# Fitting a minibinder to an archaeal molybdopterin dinucleotide-binding domain

The target is an archaeal protein containing a molybdopterin dinucleotide-binding domain, and the sequence here may cover only that domain.

Target sequence: MSSESVKVRLVSGRTLSQGRAMEKGKITQEYQDAVAICELGPKTMEALGIENGETILVKAALGKINVKAKLDKNLQEGMAFIPCGPYFNYLLDAYTQFTGMPGFKSLEATINAAPGGKILTVQEMTQKMKEEAK

The site spans the target's C-terminal helix, a short helix and loop from Pro86 to Phe98, and a patch around Lys26 and Ile27. The binder is a helical protein of 83 residues.

Starting binder: DFEDELKKMMKKYFVEFLKEQGMSEEEAEDKFNELARYIFKPFRKRLKKAKGNKKALEKFMEKIFRLMIFLQGVGDDIEELLN

Structure prediction before any mutation:
Amino acid sequence: MSSESVKVRLVSGRTLSQGRAMEKGKITQEYQDAVAICELGPKTMEALGIENGETILVKAALGKINVKAKLDKNLQEGMAFIPCGPYFNYLLDAYTQFTGMPGFKSLEATINAAPGGKILTVQEMTQKMKEEAK
Amino acid sequence: DFEDELKKMMKKYFVEFLKEQGMSEEEAEDKFNELARYIFKPFRKRLKKAKGNKKALEKFMEKIFRLMIFLQGVGDDIEELLN
Repeated sequence: MSSESVKVRLVSGRTLSQGRAMEKGKITQEYQDAVAICELGPKTMEALGIENGETILVKAALGKINVKAKLDKNLQEGMAFIPCGPYFNYLLDAYTQFTGMPGFKSLEATINAAPGGKILTVQEMTQKMKEEAK
Repeated sequence: DFEDELKKMMKKYFVEFLKEQGMSEEEAEDKFNELARYIFKPFRKRLKKAKGNKKALEKFMEKIFRLMIFLQGVGDDIEELLN
């Protein structure tokens, strides 16, 4: 079992599957399943010791979340992709971008295998952020 | 008045963020106005306590900004999620 932490450049964008799921609402299980993923290249998957569909922890400066890994053989080495939406936005340092300069298209993150990790719902993420704002 | 000036500044940044995501300026402004109705009301006491304390105000703005950015991607259930 690998305990290795892998550094990546995390990027985002819209996917076709989330477009269809978004038509049914953004707090449905269908939408959450479509966007609670992180695409990784084969070397990153190998370094983490994981296969398609396994849960990983993605950690950035302001937060961390569990999502499901998805192999993307065409992804540039050292990069990872999370669809635009609540999971990517949870990691985003939007306030620093406001005060420092633009660029919400990539951020530094680390990834670990997270067997048994819980993937939070949009409702759960909202409550965590609401409590943190209090 | 203090809250209105804060909203104006946050609106500028929020709108620029959404325009970078491909939204028109009009759509982004409408989204901000919608979210601001739900965001500032429940945190108004905290905002008043932070008035005059620059560090507390910046920390409050950071948290609210992150929440607004997160919620702009969530559809019609914003009020339900915040309750």

All structures and binding outcomes here are computational predictions, and none comes from an assay. Each variant is built on and compared with the best design so far, called the reference.

## Helix 1 and the binder's outer contacts

The first variant is Y13T/Q21R/V74Y. In binder helix 1, Tyr13 packs on target Phe98 and hydrogen-bonds to its backbone, while Gln21 grazes target Phe104. Val74, in the loop after helix 4, rests on target Val122. Predicted binding strength grows greatly, and this becomes the reference. Thr13 keeps only the packing, Arg21 has no steady partner, and Tyr74 covers target Lys26, Ile27 and Val122. A broad ring on that largely nonpolar surface is a plausible source of the gain, though no swap is tested alone.

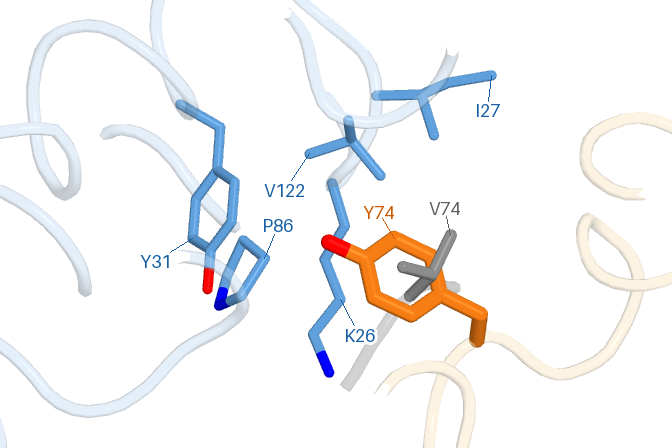
V74Y beside target Lys26, Ile27 and Val122, with the old side chain gray, the new one orange and target residues blue. Only one of the repeated predictions is pictured each time, with dashes for its possible hydrogen bonds; some don't hold up in repeat predictions, and the text doesn't count them.

T13I/R21E/F65H changes Thr13, on target Phe98, the unpartnered Arg21, and helix 4's Phe65, on target Ala94 and Tyr95. In terms of predicted binding, it is neither a gain nor a loss, so the reference stays. Ile13 adds target Tyr95, Glu21 brushes target Phe104, and His65 keeps its packing while hydrogen-bonding to the target's Ala94 backbone. Burying a polar group costs it water, which may cancel the value of that bond.

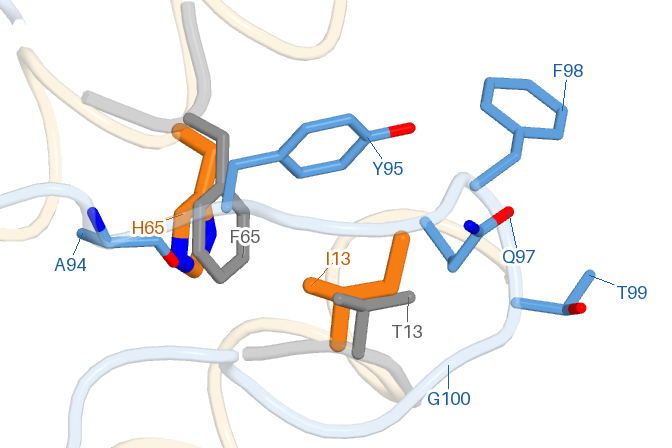
F65H and T13I near target Ala94, Tyr95 and Phe98.

T13M/L82N replaces Thr13, still on target Phe98, and helix 5's Leu82, whose backbone hydrogen-bonds to target Lys130. The modelled hold on the target is far looser. No reliable bound arrangement emerges, so contacts cannot explain the drop. Asparagine favors a helix less than leucine does, but either swap could be responsible.

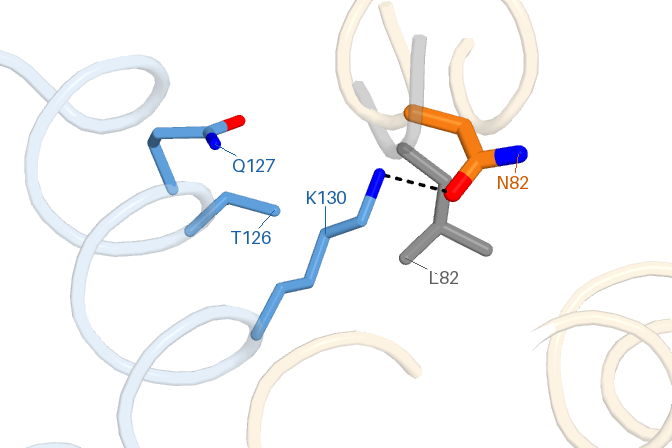
L82N near target Thr126, Gln127 and Lys130.

T13R/E20S revisits Thr13 and its contact with target Phe98, along with Glu20, which just reaches target Lys105. Predicted affinity increases, and both swaps are carried forward. Arg13 packs on and hydrogen-bonds to target Tyr95, while Ser20 only skims target Gly103. Arginine's long stem and polar tip may suit a tyrosine neighbor, although the serine could also contribute.

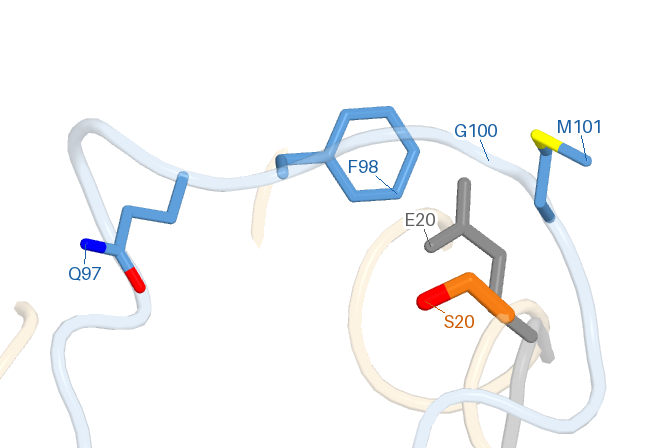
E20S near target Gln97, Phe98 and Gly100.

## Helix 4 and the loop at position 43

F43R/F65W/L82S alters Phe43, which lies on target Lys130, Ala133 and Lys134, plus Phe65 on target Ala94 and Tyr95, and Leu82 with its backbone bond to target Lys130. The variant is predicted to bind much worse, and its placement is too uncertain to read. An arginine between target lysines could be repelled, but tryptophan's bulk and the loss of leucine are also suspects.

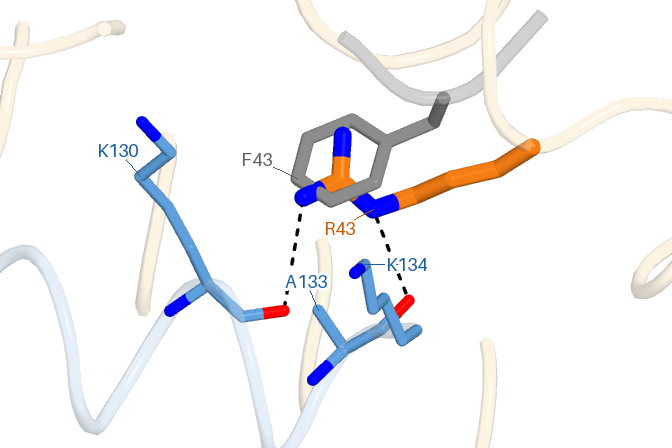
F43R beside target Lys130, Ala133 and Lys134.

E16K/F65L changes Glu16, on target Phe98, and Phe65, on target Ala94 and Tyr95. The computed change in binding is essentially none, and neither swap is kept. Lys16 still packs on target Phe98, Leu65 has no lasting contact, and binder Phe17 picks up target Gln97. The ring at 65 appears dispensable.

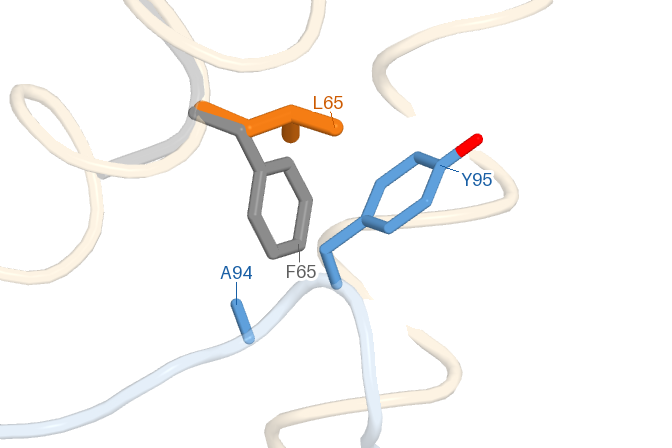
F65L beside target Ala94 and Tyr95.

F43Y/R66I involves Phe43, on the end of the target's C-terminal helix, and helix 4's Arg66. That arginine hydrogen-bonds to the target's Tyr90 backbone, packs on target Met129 and forms a salt bridge with target Glu132. Predicted binding strength shrinks sharply, with no dependable model of the complex. Isoleucine can supply neither polar interaction, making it the likelier culprit, though the tyrosine is not cleared.

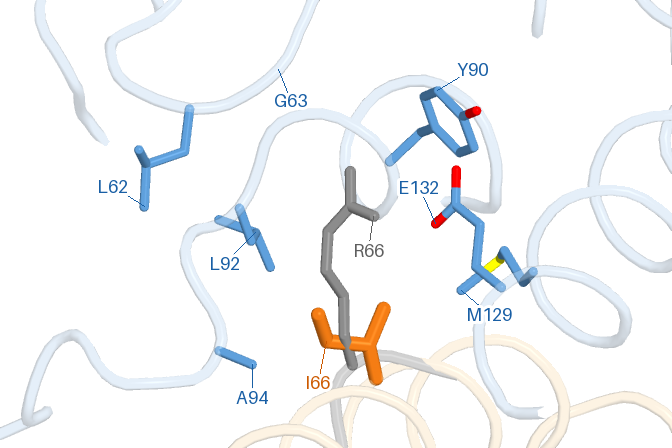
R66I among target Tyr90, Met129 and Glu132.

R13H/F65I replaces Arg13, packed on and hydrogen-bonded to target Tyr95, and Phe65, on target Ala94 and Tyr95. For predicted binding, this is level with the reference, which stays. Both new side chains pack on target Tyr95, without the hydrogen bond. That bond therefore seems optional, and position 65 again tolerates an aliphatic residue.

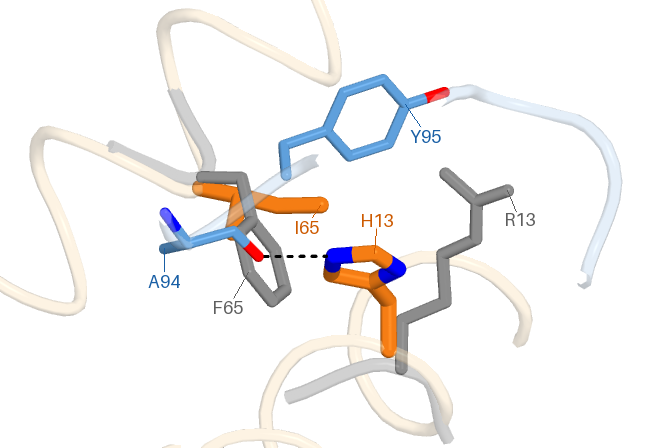
R13H and F65I beside target Ala94 and Tyr95.

## Helix 5 and the flanking loops

R13G/L81V changes Arg13, on target Tyr95, and Leu81, which nestles among target Ile27, Val122, Gln123 and Thr126 with a backbone bond to target Gln127. The modelled grip is much looser. Gly13 hardly reaches target Phe98, and Val81 retains only target Thr126. New contacts elsewhere, including binder Glu80 on target Ile27, do not compensate. Valine is probably too short for this hollow, while glycine may also weaken helix 1.

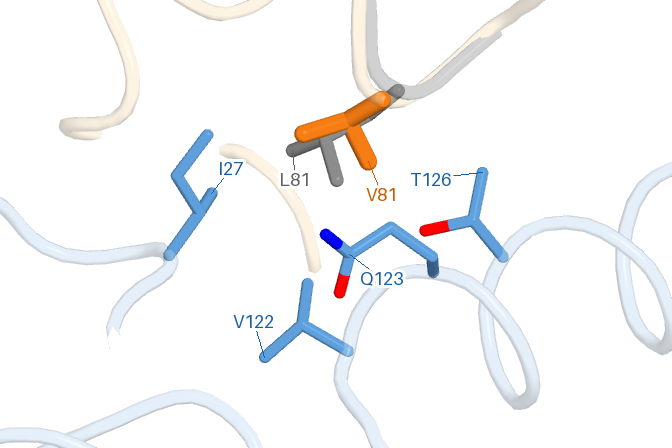
L81V among target Ile27, Val122, Gln123 and Thr126.

E16I/D77L/L82Y swaps Glu16 on target Phe98, Asp77 on target Ile27, and Leu82, backbone-bonded to target Lys130. Predicted affinity decreases. Ile16 and Leu77 keep the same partners, and Tyr82 adds packing on target Lys130, but binder Leu81 loses target Thr126. The extra nonpolar bulk may nudge helix 5 from its seat.

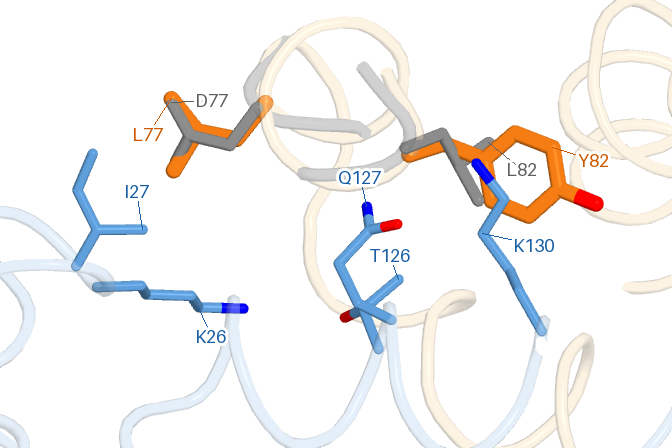
L82Y and D77L near target Ile27, Thr126 and Lys130.

L81Y/L82Y replaces both Leu81, in its hollow between target Ile27 and Thr126, and Leu82, beside target Lys130. The binder is predicted to bind far worse, and no convincing complex forms. Since the previous variant carries Tyr82 and still docks, crowding by Tyr81 is a reasonable guess.

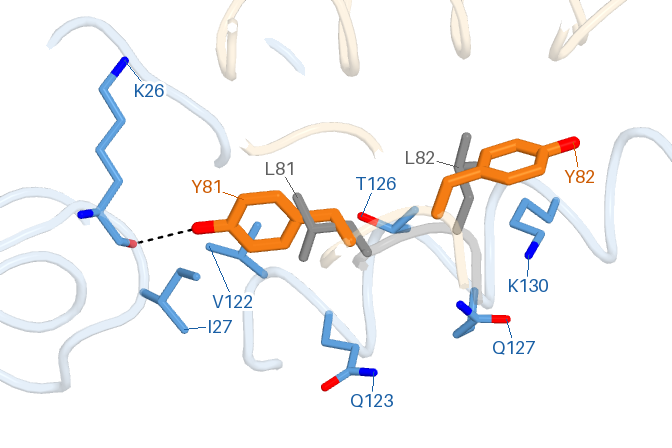
L81Y and L82Y near target Ile27, Val122, Thr126 and Lys130.

In R21Q/E62R/Y74L, the outgoing Arg21 hydrogen-bonds to the target's Phe104 backbone in the current reference, and Glu62 packs on target Tyr95. Tyr74 covers target Lys26, Ile27 and Val122 and bonds to the Lys26 backbone. The computed change in binding is a large decrease. Gln21 bonds to target Lys105, and Arg62 gains target Leu62 and a salt bridge with target Asp93. Leu74 reaches target Pro86 but gives up Ile27 and the hydrogen bond. Together with the first variant, this suggests that tyrosine matters at 74, without isolating it.

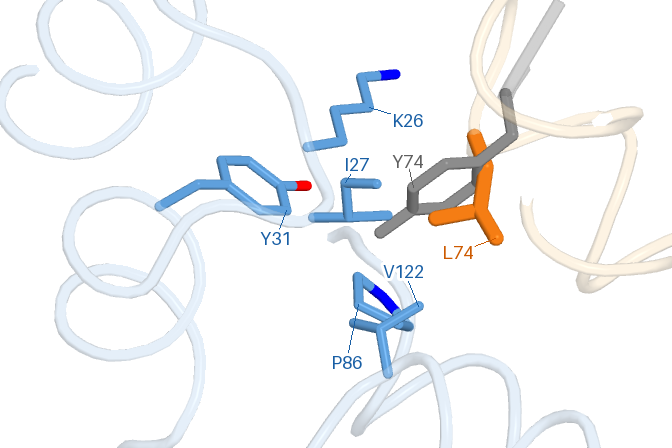
Y74L among target Lys26, Ile27, Pro86 and Val122.

R46E/G73D/D77E changes helix 3's Arg46, on target Lys134, the loop residue Gly73, backbone-bonded to target Lys26, and Asp77, on target Ile27. Predicted binding strength grows, giving a new reference. Glu46 and Asp73 keep the old contacts, Glu77 only brushes target Lys26, and binder Leu82 gains target Thr126. No salt bridge appears at these positions, so the benefit may come from general charge complementarity with the target's lysines.

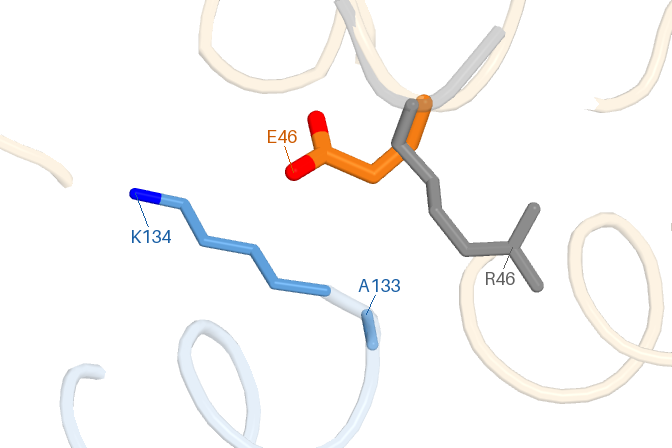
R46E beside target Ala133 and Lys134.

## Where helices 1 and 4 meet the target

E16D/F17H/L71F alters Glu16 on target Phe98, Phe17 on target Leu92 and Ala94, and Leu71, which grazes target Thr126. In predicted binding, it is a step backward. Asp16 and His17 have no steady partners. Phe71 packs on target Thr126, but binder Phe70 loses that contact. Smaller, more polar residues probably cover the target's loop less well, and the added ring may displace its neighbor.

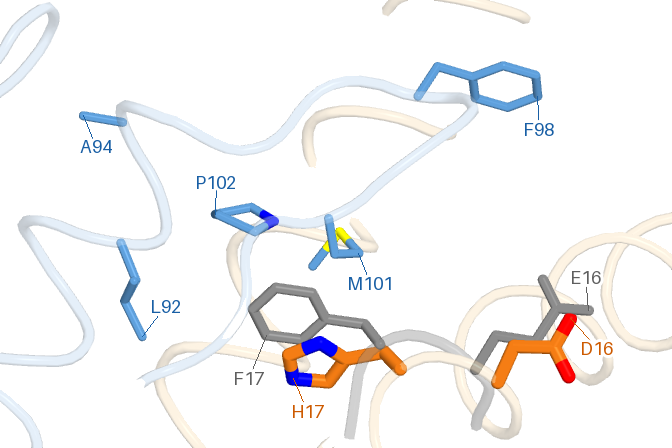
F17H and E16D near target Leu92, Ala94 and Phe98.

F17Y/F65L changes Phe17, on target Leu92 and Ala94, and Phe65, on target Ala94 and Tyr95. The modelled hold is tighter, and both swaps are kept. Each new residue packs only on target Ala94, but binder Arg66 gains a bond to the target's Leu92 backbone and packing on Asp93, and binder Arg21 reaches target Phe98. The interface may settle more favorably overall. F65L was part of a neutral variant earlier, which hints at Tyr17 or the combination, though the background differs.

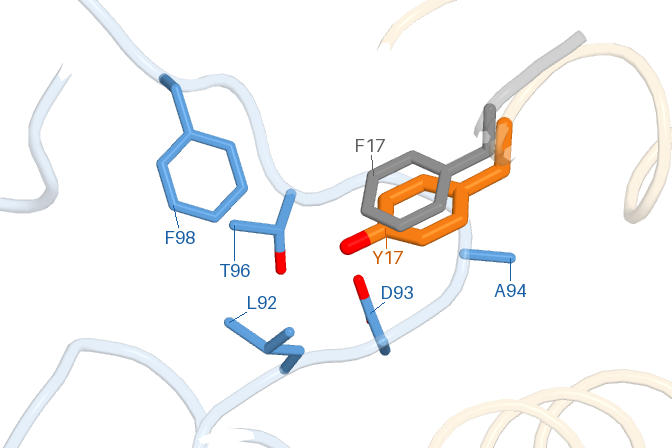
F17Y near target Leu92, Ala94 and Phe98.

F43Y/F70H/L71W replaces Phe43, on target Lys130, Ala133 and Lys134, and Leu71, at the edge of target Thr126. It also replaces Phe70, seated among target Pro86, Tyr90, Met125, Thr126 and Met129. Predicted affinity falls steeply, and the binder shifts position. Tyr43 keeps its packing and adds a bond to the target's Lys130 backbone, while Trp71 finds no stable partner. His70 hydrogen-bonds to target Thr126 but loses Pro86, Tyr90 and Met125. A smaller polar ring is likely a poor fit for this greasy pocket.

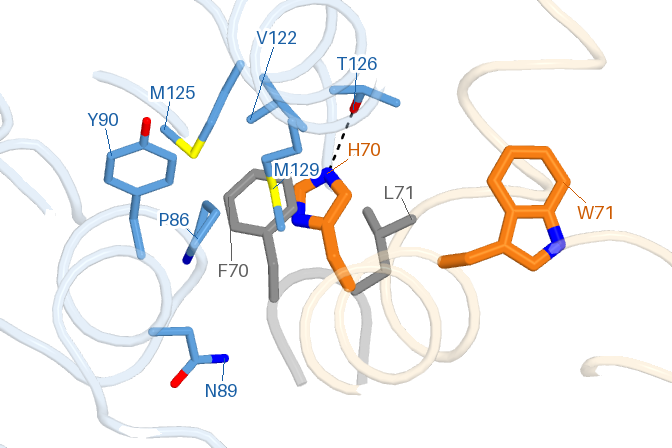
F70H and L71W near target Pro86, Tyr90, Met125, Thr126 and Met129.

I69V/L82Y changes Ile69, on target Leu92, Asp93 and Ala94, and Leu82, now packed on target Thr126 and Lys130. This variant is predicted to bind much worse, with no trustworthy placement. Trimming Ile69 may leave a gap, but every variant carrying Tyr82 fares worse than its reference, so the cause remains open.

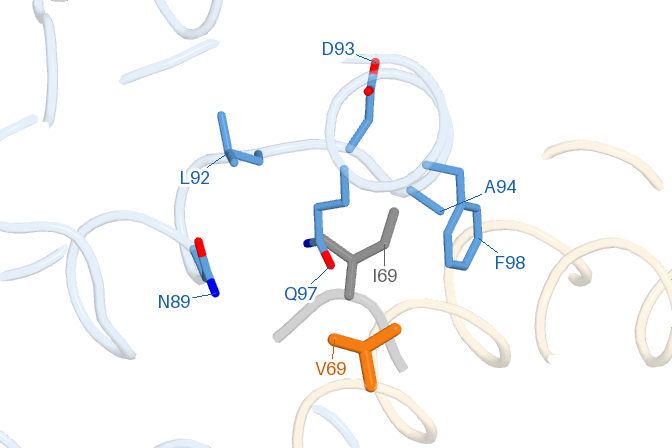
I69V beside target Leu92, Asp93 and Ala94.

## What the target wants from a binder

The best design is the F17Y/F65L variant, which carries Y13R/F17Y/E20S/Q21R/R46E/F65L/G73D/V74Y/D77E relative to the start. It is predicted to bind far better than the starting binder, and its interface is modelled with confidence.

Final binder: DFEDELKKMMKKRFVEYLKSRGMSEEEAEDKFNELARYIFKPFRKELKKAKGNKKALEKFMEKILRLMIFLQDYGDEIEELLN

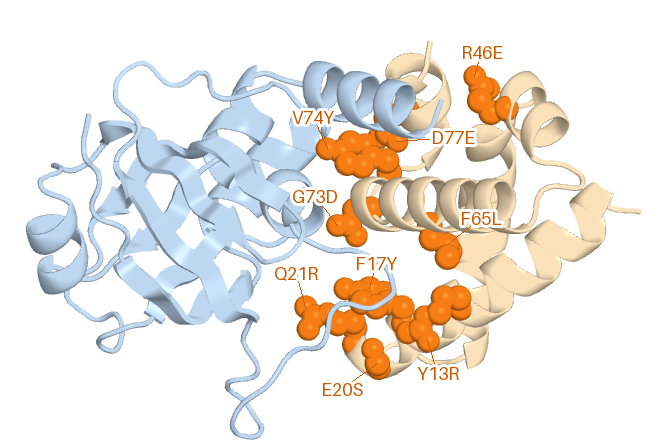
The final complex, with the target pale blue, the binder pale orange and side chains that differ from the start as orange spheres.

Because the swaps come in groups, each positional preference is an inference. At the center, the predictions favor binder Phe70 in the pocket formed by target Pro86, Tyr90, Met125 and Met129. Beside it, they favor Arg66 for bonding to the target's backbone and Ile69 against the target's Leu92 to Ala94 stretch.

Around that core, they favor Tyr74 over target Lys26 and Ile27, leucines at 81 and 82 along the target's C-terminal helix, and Phe43 at that helix's end. Acidic residues at binder positions 46, 73 and 77 appear to suit the nearby target lysines, and a large aromatic at 17 suits the surface around target Ala94. Binder position 65 accepts Phe, His, Ile or Leu, and position 13 allows some variety, with arginine in the best design.

The predictions argue against shrinking or enlarging Leu81, replacing Leu82, putting histidine at 17 or 70, adding bulk at 71, or trading Arg66 or Tyr74 for an aliphatic residue. They favor keeping the nonpolar pockets filled over gaining a hydrogen bond or salt bridge at the expense of that packing.